A tryptophan, lying on a beta strand two places from a tyrosine, is the landmark of this site on glucan 1,4-alpha-maltotetraohydrolase from Pseudomonas. A 74-residue minibinder starts out with its first strand paired to that target strand and its first helix lying over the two rings. Every structure and binding outcome here is computed rather than measured.

Target sequence: MNRISYLLPLSVLLMAILPANGYAGATWTYSLPVNFRCDNGVTTMGYSVYVEGNTKELGNDKAAEAFKLTPSAYPSWTGKVTFLNLKPDDVVTWKCIIRNETNPGDVKDEGPENNVTLSFKSTPQATASF

Starting binder: DDPPIIRIDIRGIGIVDIYVDENGNVEVTRNDYEDVPGVDEEIMDMFEKHKQELKDYGMADETIEKIRELLKAV

In silico complex, binder last:
Amino acid sequence: MNRISYLLPLSVLLMAILPANGYAGATWTYSLPVNFRCDNGVTTMGYSVYVEGNTKELGNDKAAEAFKLTPSAYPSWTGKVTFLNLKPDDVVTWKCIIRNETNPGDVKDEGPENNVTLSFKSTPQATASF
Amino acid sequence: DDPPIIRIDIRGIGIVDIYVDENGNVEVTRNDYEDVPGVDEEIMDMFEKHKQELKDYGMADETIEKIRELLKAV
Repeated sequence: MNRISYLLPLSVLLMAILPANGYAGATWTYSLPVNFRCDNGVTTMGYSVYVEGNTKELGNDKAAEAFKLTPSAYPSWTGKVTFLNLKPDDVVTWKCIIRNETNPGDVKDEGPENNVTLSFKSTPQATASF
Repeated sequence: DDPPIIRIDIRGIGIVDIYVDENGNVEVTRNDYEDVPGVDEEIMDMFEKHKQELKDYGMADETIEKIRELLKAV
């Protein structure tokens, strides 16, 4: 006996006939990029510059989960991060760190804490120095 | 390639992606998984719900109008 099936199909059929108010199961999301640059990132063998910050993409304030930058005209380091599930005008806190590439708990240096405001009009340039 | 700046995801039915470049050029793509009545209206309802939000975040009125026109066309 499929007693569940004839009760459940009636409810499902009503939802299919009367579409939701446009909000049921629908989402609207932003993708918000930032160009990061950390200047004066002088490292020794096995260390790189990372961005640590208060979002998932920046490691939720955990150095071990930070976003690794690329040396672009050393000792400047750059990377582009796209933030998801955030909104324009949201403020992200971040800092430059020097961290061991294979021992994530080994942090040699940290720059000052900074803010960057997210935007879809242009890609923010988030720059700091050690 | 950059991701869409806005994604409208109608769960289980379709996805609309909206791309805006730094010059204000707009592209819209649409991919539906299912043919369900009322999807076009739901897409436009989602846009209208967030239109003022886009303006408040500083999107140019011209760009917002381009998005509206392209959403009607897909």

Each trial mutates the reference, meaning the best binder so far.

Problem: In the binder's strand, Pro3 rests against target Ser31, and Arg7 shares a backbone hydrogen bond with target Thr29. Is predicted binding preserved, improved, or reduced following P3V/R7T?

Solution: Improved, and both mutations enter the reference. Val3 only grazes target Ser31 and Pro33, while Thr7 keeps the backbone bond. Both new residues are beta-branched, which may favor an extended strand, though their contributions cannot be separated.

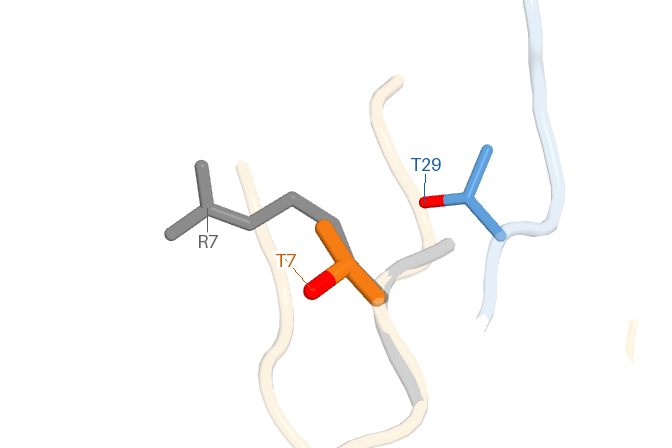
R7T beside target Thr29, with the old side chain gray, the new one orange and the target's residues blue. Here and below, any dashes link polar atoms that lie close in one sampled model; the text goes by what most predictions agree on, which may be fewer bonds.

Problem: Binder Ile10, in the strand, touches target Tyr23, and His50, in the helix, lies against target Trp28. Can you tell me whether I10N/H50W improves predicted affinity?

Solution: No, it drops sharply, and the reference stands. Asn10 meets target Ala26, Trp50 finds no lasting partner, and binder Met46 loses target Thr27. Perhaps a second indole cannot fit beside the target's, although the polar residue at position 10 may also cost something.

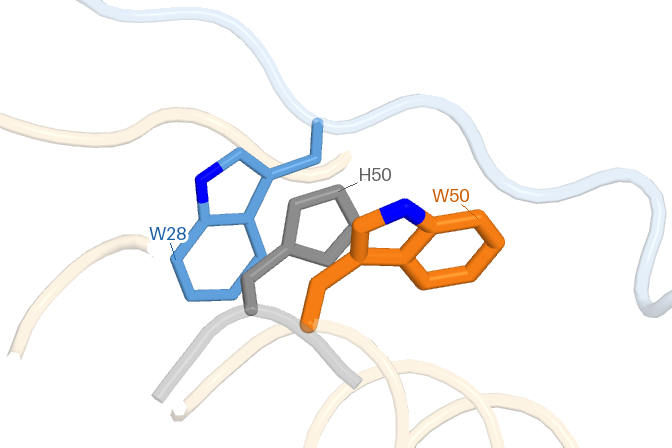
H50W with target Trp28.

Problem: Binder Ile10 contacts target Tyr23, while Tyr57 in the helix meets target Tyr30, Lys87 and Pro88. Would you say I10A/Y57E raises predicted binding?

Solution: It doesn't; predicted binding is about flat, and neither mutation is kept. The binder shifts, with Ala10 brushing target Ala26 and Glu57 lying against target Pro88 and Phe120, near the like charge of Asp89. The shift may help accommodate the loss of two bulky side chains.

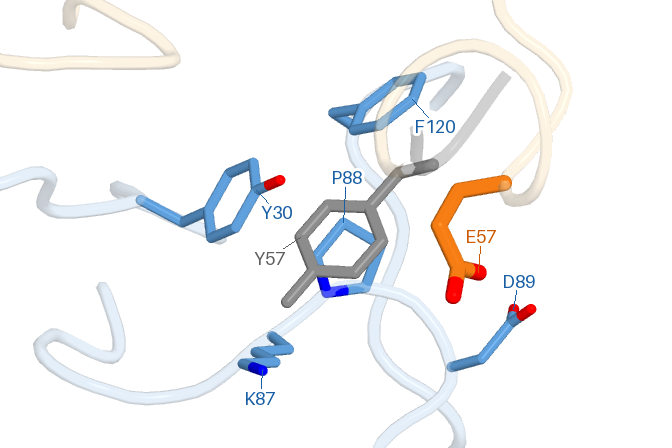
Y57E among target Tyr30, Lys87, Pro88, Asp89 and Phe120.

Problem: Binder Ile5 pairs its backbone with target Ser31, and Leu54 in the helix nestles among target Trp28, Tyr30 and Phe120. Does I5S/L54Y affect modelled binding?

Solution: It seems to: modelled binding weakens greatly, so the pair is dropped. Ser5 keeps the backbone bond, but Tyr54 touches only Trp28 of the three rings, and binder Val20 now meets target Phe120. Tyrosine may be too large for leucine's niche, and serine may support the strand less well.

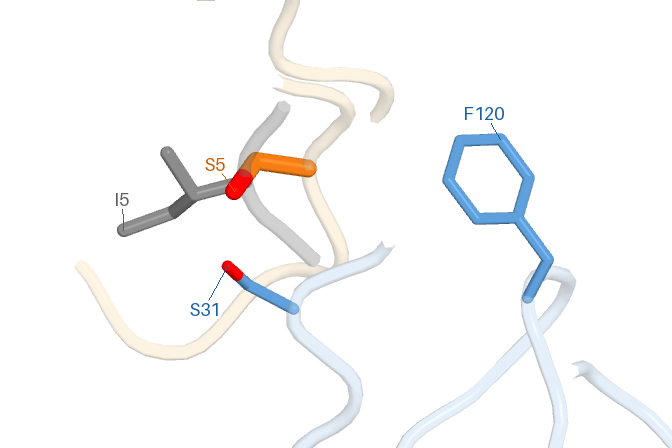
I5S with target Ser31 and Phe120.

Problem: Glu22, in a binder loop, has no regular contact with the target, while His50 leans on target Trp28. Does E22L/H50Y leave predicted binding preserved, improved, or reduced?

Solution: Reduced, and the reference is unchanged. Leu22 reaches target Ser122 and Tyr50 stays on target Trp28, but binder Glu53 no longer presses against target Tyr30. The larger ring may disturb its helical neighbor, though the loop mutation could share the blame.

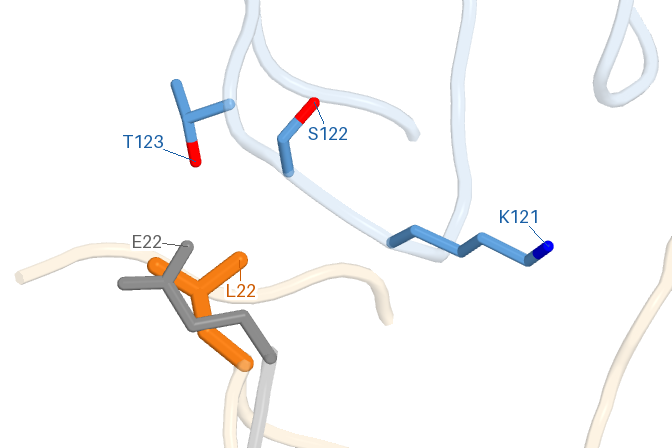
E22L near target Lys121, Ser122 and Thr123.

Problem: Binder Ile6 sits against target Trp28 and Tyr30, and Thr7 pairs with the backbone of target Thr29. Should we expect I6L/T7Q to improve affinity?

Solution: No, predicted affinity drops, and both are set aside. Leu6 keeps both rings and adds target Phe120, and Gln7 keeps the backbone bond, so the contacts do not explain the loss. Removing two adjacent beta-branched residues may make the strand less stable.

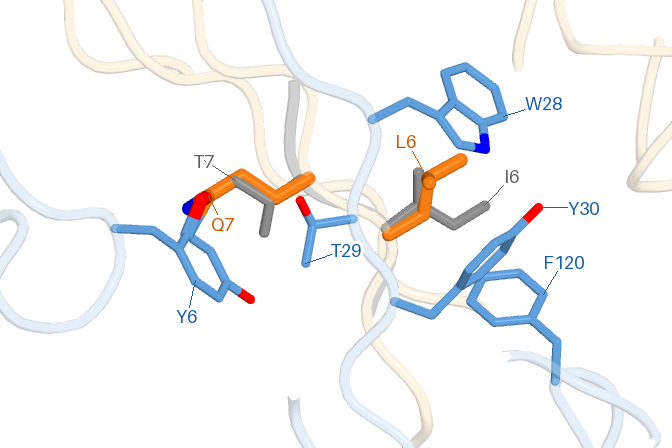
I6L/T7Q with target Trp28, Thr29, Tyr30 and Phe120, the old binder overlaid on the new pose.

Problem: Binder His50 touches target Trp28. One helical turn along, Glu53 lies against target Tyr30, hydrogen-bonds to it and forms a salt bridge with target Lys87. Does H50S/E53F raise predicted binding?

Solution: It doesn't; it lowers it severely, and the reference stays. The binder cannot be placed on the target with confidence, so there are no new contacts to interpret. Giving up both the histidine ring and the glutamate's polar bonds plausibly unseats the helix.

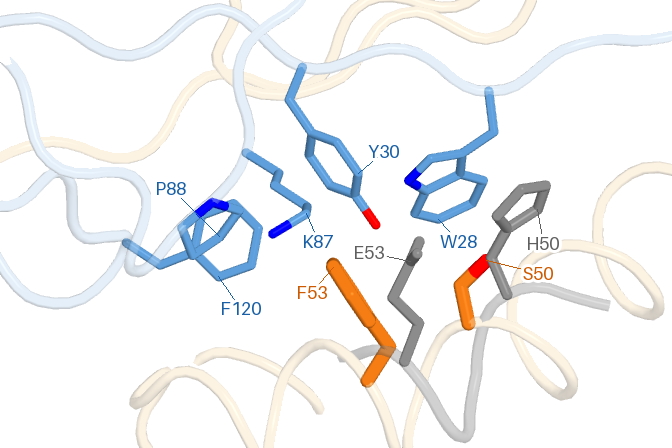
H50S/E53F with target Trp28, Tyr30, Lys87, Pro88 and Phe120.

Problem: On one face of the binder's strand, Ile6 touches target Trp28 and Tyr30, and Ile8 touches the same tryptophan. Does I6E/I8Y make a difference to computed binding?

Solution: It seems to: computed binding is far weaker, and the pair is discarded. The binder moves, taking Glu6 to target Ser122 and Thr123, and Tyr8 to target Lys121 and Phe120, with a hydrogen bond to the latter's backbone. Pairing with target Thr27, Thr29 and Ser31 is lost, suggesting that this aliphatic face helps hold the strands together.

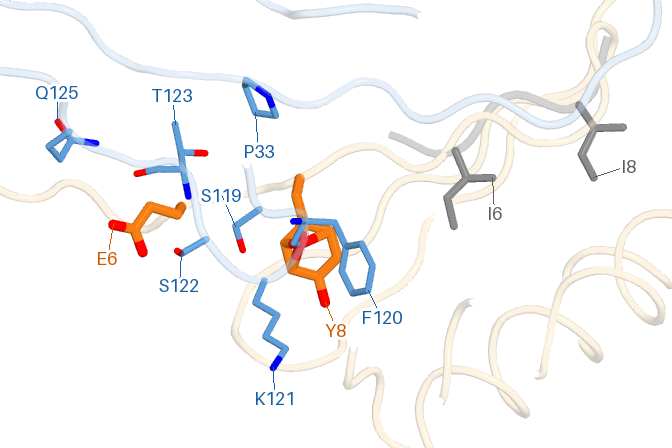
I6E/I8Y near target Phe120, Lys121, Ser122 and Thr123, the old binder overlaid on the new pose.

Problem: Recall that binder Glu53 contacts and hydrogen-bonds target Tyr30 and pairs its charge with target Lys87. Is predicted binding preserved, improved, or reduced following E53L alone?

Solution: Reduced, so glutamate stays. Leu53 touches target Tyr30 and Pro88 but makes neither polar bond. Despite some gains elsewhere, binder Ile6 and Leu54 both lose target Tyr30. This edge of the site probably suits a side chain that can accept a hydrogen bond.

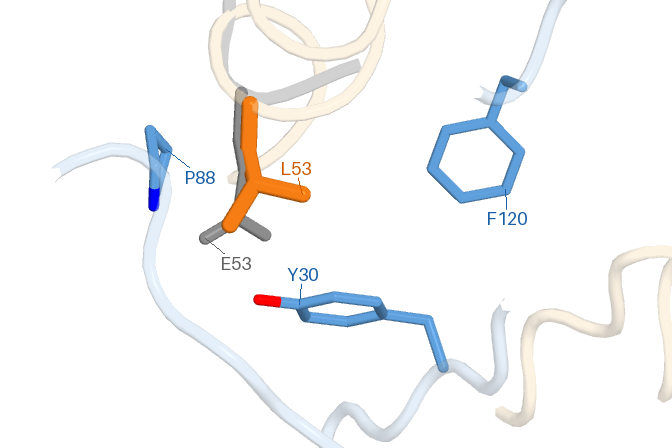
E53L with target Tyr30, Pro88 and Phe120, the old binder overlaid on the new pose.

Problem: Pro4, early in the binder's strand, makes only glancing contact with target Ser31. Could you tell me whether P4V improves predicted affinity?

Solution: Yes, it improves, and Val4 joins the reference. It settles against target Tyr30, Leu32 and Phe120, while binder Val3 gains target Phe120 and Ser122. Valine suits a strand better than proline does, and it likely extends the hydrophobic face over more of the target.

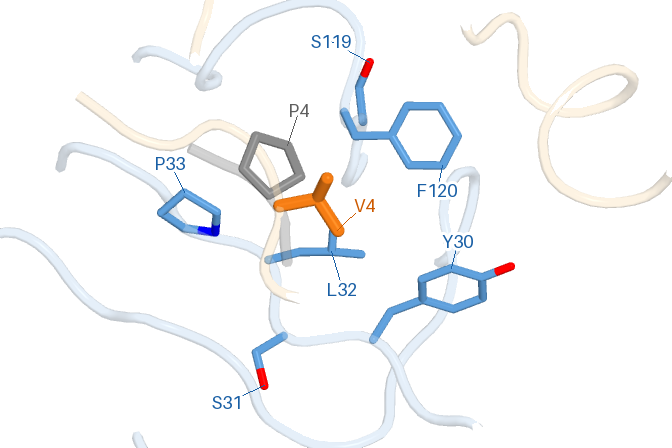
P4V among target Tyr30, Ser31, Leu32 and Phe120.

Problem: Binder Ile10 touches target Tyr23, and Met46 in the helix stretches across target Ala26, Thr27 and Trp28. Would you say I10V/M46S raises modelled binding?

Solution: It doesn't; it lowers it, and neither is carried forward. Val10 skims target Gly25 and Ala26, Ser46 hydrogen-bonds to target Trp28, and binder Glu42 loses target Tyr23. The new bond apparently does not repay the nonpolar contact given up.

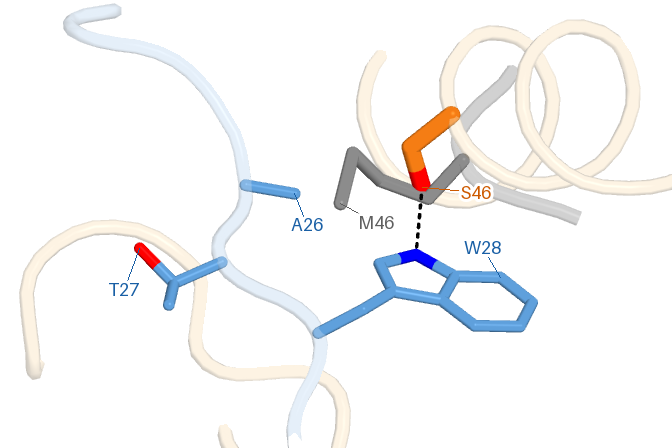
M46S beside target Ala26, Thr27 and Trp28.

Problem: Binder Val3 now rests on target Phe120 and Ser122, and Thr7 pairs with target Thr29. Does restoring the starting residues, V3P/T7R, affect predicted binding?

Solution: It seems to: predicted binding weakens markedly, and the reference holds. Pro3 hardly reaches target Pro33, Arg7 keeps the backbone bond, and binder Val4 loses target Tyr30. The fit of Val4 may depend on a regular strand around it, though again the two mutations come together.

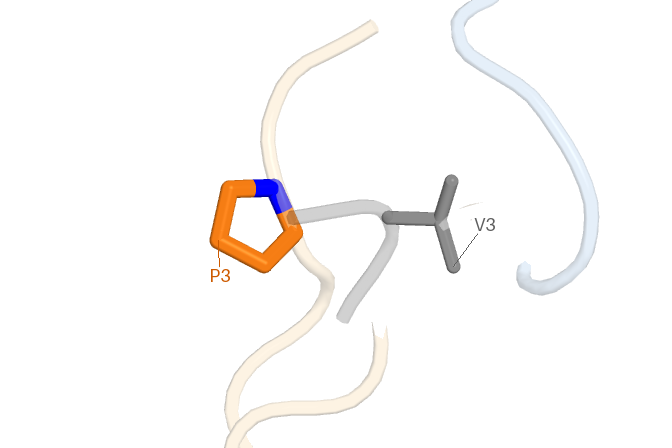
V3P, the old binder overlaid on the new pose, with no target residue near enough to draw.

Problem: Binder Ile5 bonds to the backbone of target Ser31, and Met46 spans target Ala26, Thr27 and Trp28. With I5V/M46V, is computed binding preserved, improved, or reduced?

Solution: Improved, and this becomes the reference. Val5 keeps the backbone bond, while Val46 touches only target Trp28. The contacts offer no clear explanation. Compact nonpolar side chains may fit more easily, but neither mutation can claim the gain alone.

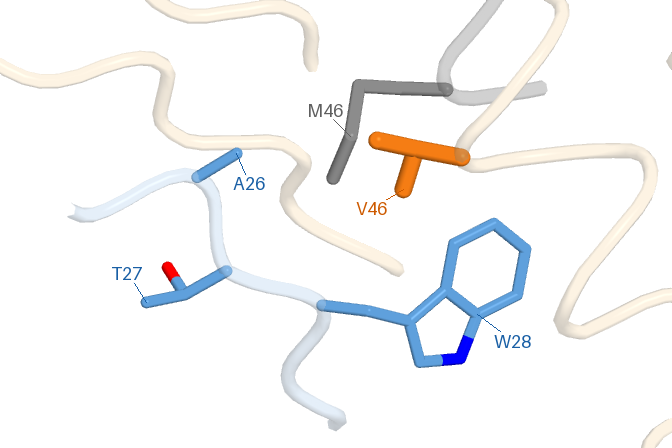
M46V beside target Ala26, Thr27 and Trp28.

Problem: Binder Val4 contacts target Tyr30, Leu32 and Phe120, and Val46 contacts target Trp28. Should we expect V4A/V46M to improve affinity?

Solution: No, predicted affinity drops, so both valines remain. Met46 regains target Ala26 and Thr27, and binder Tyr57 picks up target Lys87, but Ala4 holds only target Phe120. Alanine is probably too short to cover this patch, and the returning methionine may add to the loss.

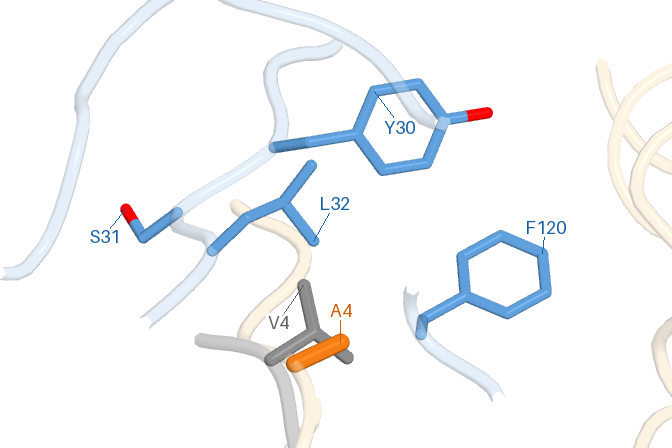
V4A with target Tyr30, Ser31, Leu32 and Phe120.

Problem: The binder's Ile8, from the strand, and Phe47, from the helix, both press on target Trp28. Does I8Q/F47V raise predicted binding?

Solution: It doesn't; it lowers it, leaving the reference as it is. Gln8 still touches the tryptophan, but Val47 scarcely does, and binder Asp9 gains a backbone hydrogen bond to target Thr27. One more polar neighbor and one smaller neighbor likely make a poorer enclosure for the indole.

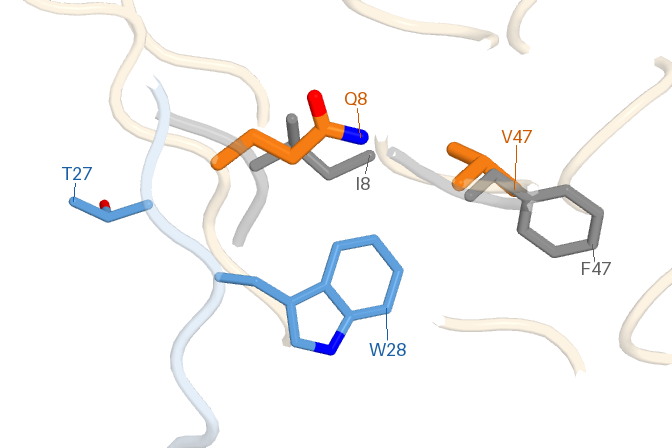
I8Q/F47V with target Thr27 and Trp28.

Problem: Arg11, in the loop after the binder's strand, lies against target Gly25. Does R11Y affect modelled binding?

Solution: It doesn't appear to, and arginine is retained. Tyr11 keeps that contact and adds a bond between its backbone and the glycine's. At the rim of an interface, such a hydrogen bond may do little more than replace one made with water.

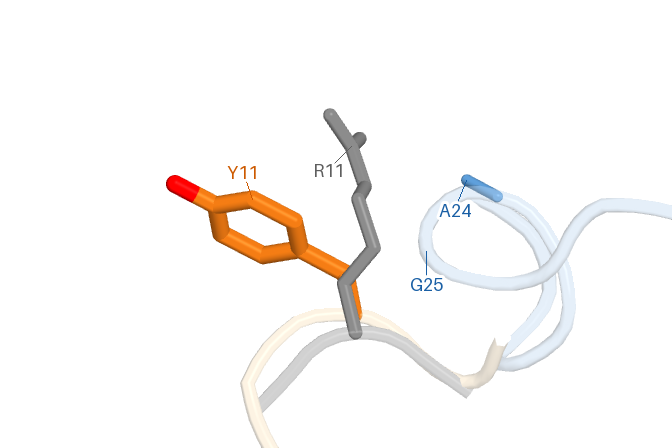
R11Y beside target Ala24 and Gly25.

Problem: Asp2, in the binder's opening loop, lightly brushes target Pro33 and Thr123, while Ile6 sits on target Trp28 and Tyr30. Is predicted binding preserved, improved, or reduced following D2E/I6N?

Solution: Greatly reduced, and neither is kept. Glu2 gains a salt bridge with target Lys80 and a backbone hydrogen bond to target Thr123. However, binder Asn6 and Val4 both lose target Tyr30, and binder Arg11 loses target Gly25. A polar amide in the hydrophobic center probably costs more than the terminal bonds return.

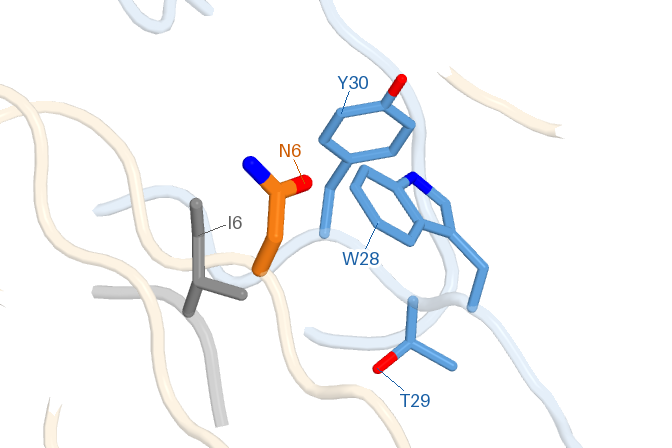
I6N with target Trp28, Thr29 and Tyr30.

Problem: In the binder's loops, Glu22 has no consistent target partner and Gly58 just reaches target Phe120. Can you tell me whether E22Q/G58S improves computed affinity?

Solution: No, it drops steeply, and the reference stands. Gln22 meets target Ser122 and Ser58 grazes target Lys121, while binder Val3 loses target Phe120 and Ser122, and binder Val4 loses target Tyr30. Glycine may permit a turn that serine strains, or Gln22 may displace Val3.

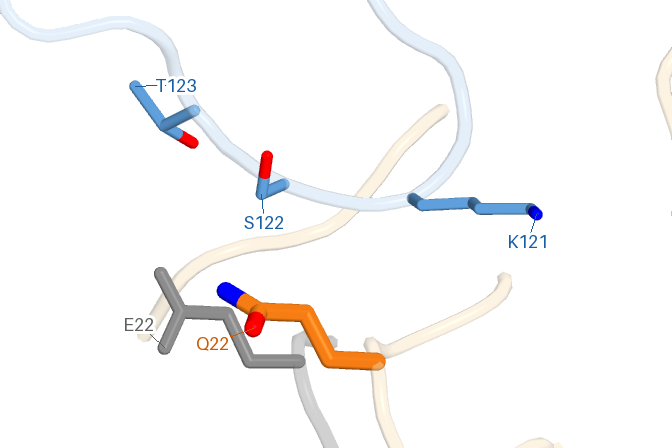
E22Q near target Lys121, Ser122 and Thr123.

Problem: Binder Val5 engages target Ser31 backbone to backbone. Would you say V5W raises predicted binding?

Solution: It doesn't; it lowers it, and valine stays. Trp5 keeps the pairing, adds a hydrogen bond to target Ser31 and lies against that serine and target Thr82. These gains leave the loss unexplained, although a small beta-branched residue may simply suit the strand better.

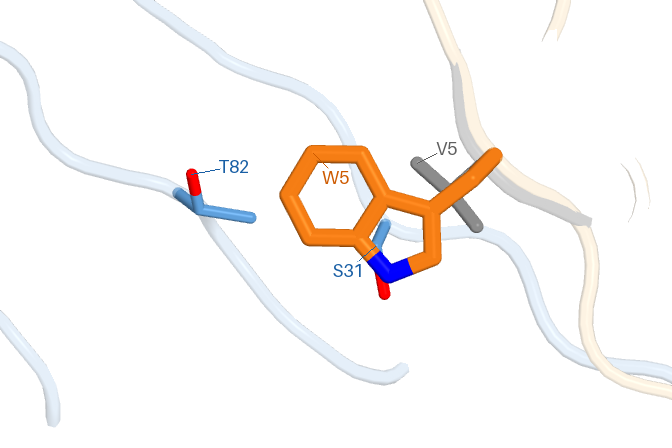
V5W with target Ser31 and Thr82, the old binder overlaid on the new pose.

The best design overall carries P3V/P4V/I5V/R7T/M46V. It is predicted to bind far better than the starting binder, and its interface is modelled with confidence.

Final binder: DDVVVITIDIRGIGIVDIYVDENGNVEVTRNDYEDVPGVDEEIMDVFEKHKQELKDYGMADETIEKIRELLKAV

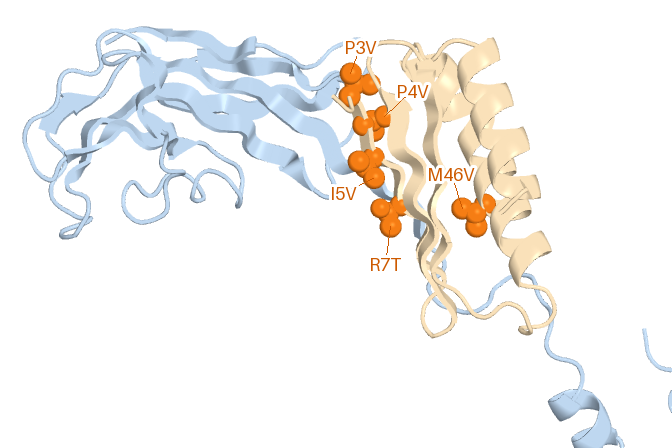
The whole final complex, with the target pale blue, the binder pale orange and the side chains that differ from the start as orange spheres.

What, then, does this target want? The predictions favor a binder strand whose positions 5, 7 and 9 pair with the backbone of target Ser31, Thr29 and Thr27. They favor beta-branched residues along it: valines at 3, 4 and 5, threonine at 7, and isoleucines at 6 and 8 facing target Trp28. Val4, which reaches target Tyr30, Leu32 and Phe120, is the one gain traced to a single mutation.

From the binder's helix, the predictions favor Val46, Phe47 and His50 around target Trp28, Leu54 among the target's three aromatic rings, and Glu53 hydrogen-bonded to target Tyr30. Binder positions 11 and 57 appear more tolerant.

They disfavor prolines early in the strand, tryptophan at 5 and a hydrophobic residue at 53. On the weaker evidence of paired mutations, they also disfavor polar residues at 6, 8 and 46, larger rings at 50 and 54, and the loop mutations tried at 22 and 58. Extra contacts at the rim do not appear to make up for disturbing the paired strand or the packing around the target's Trp28 and Tyr30.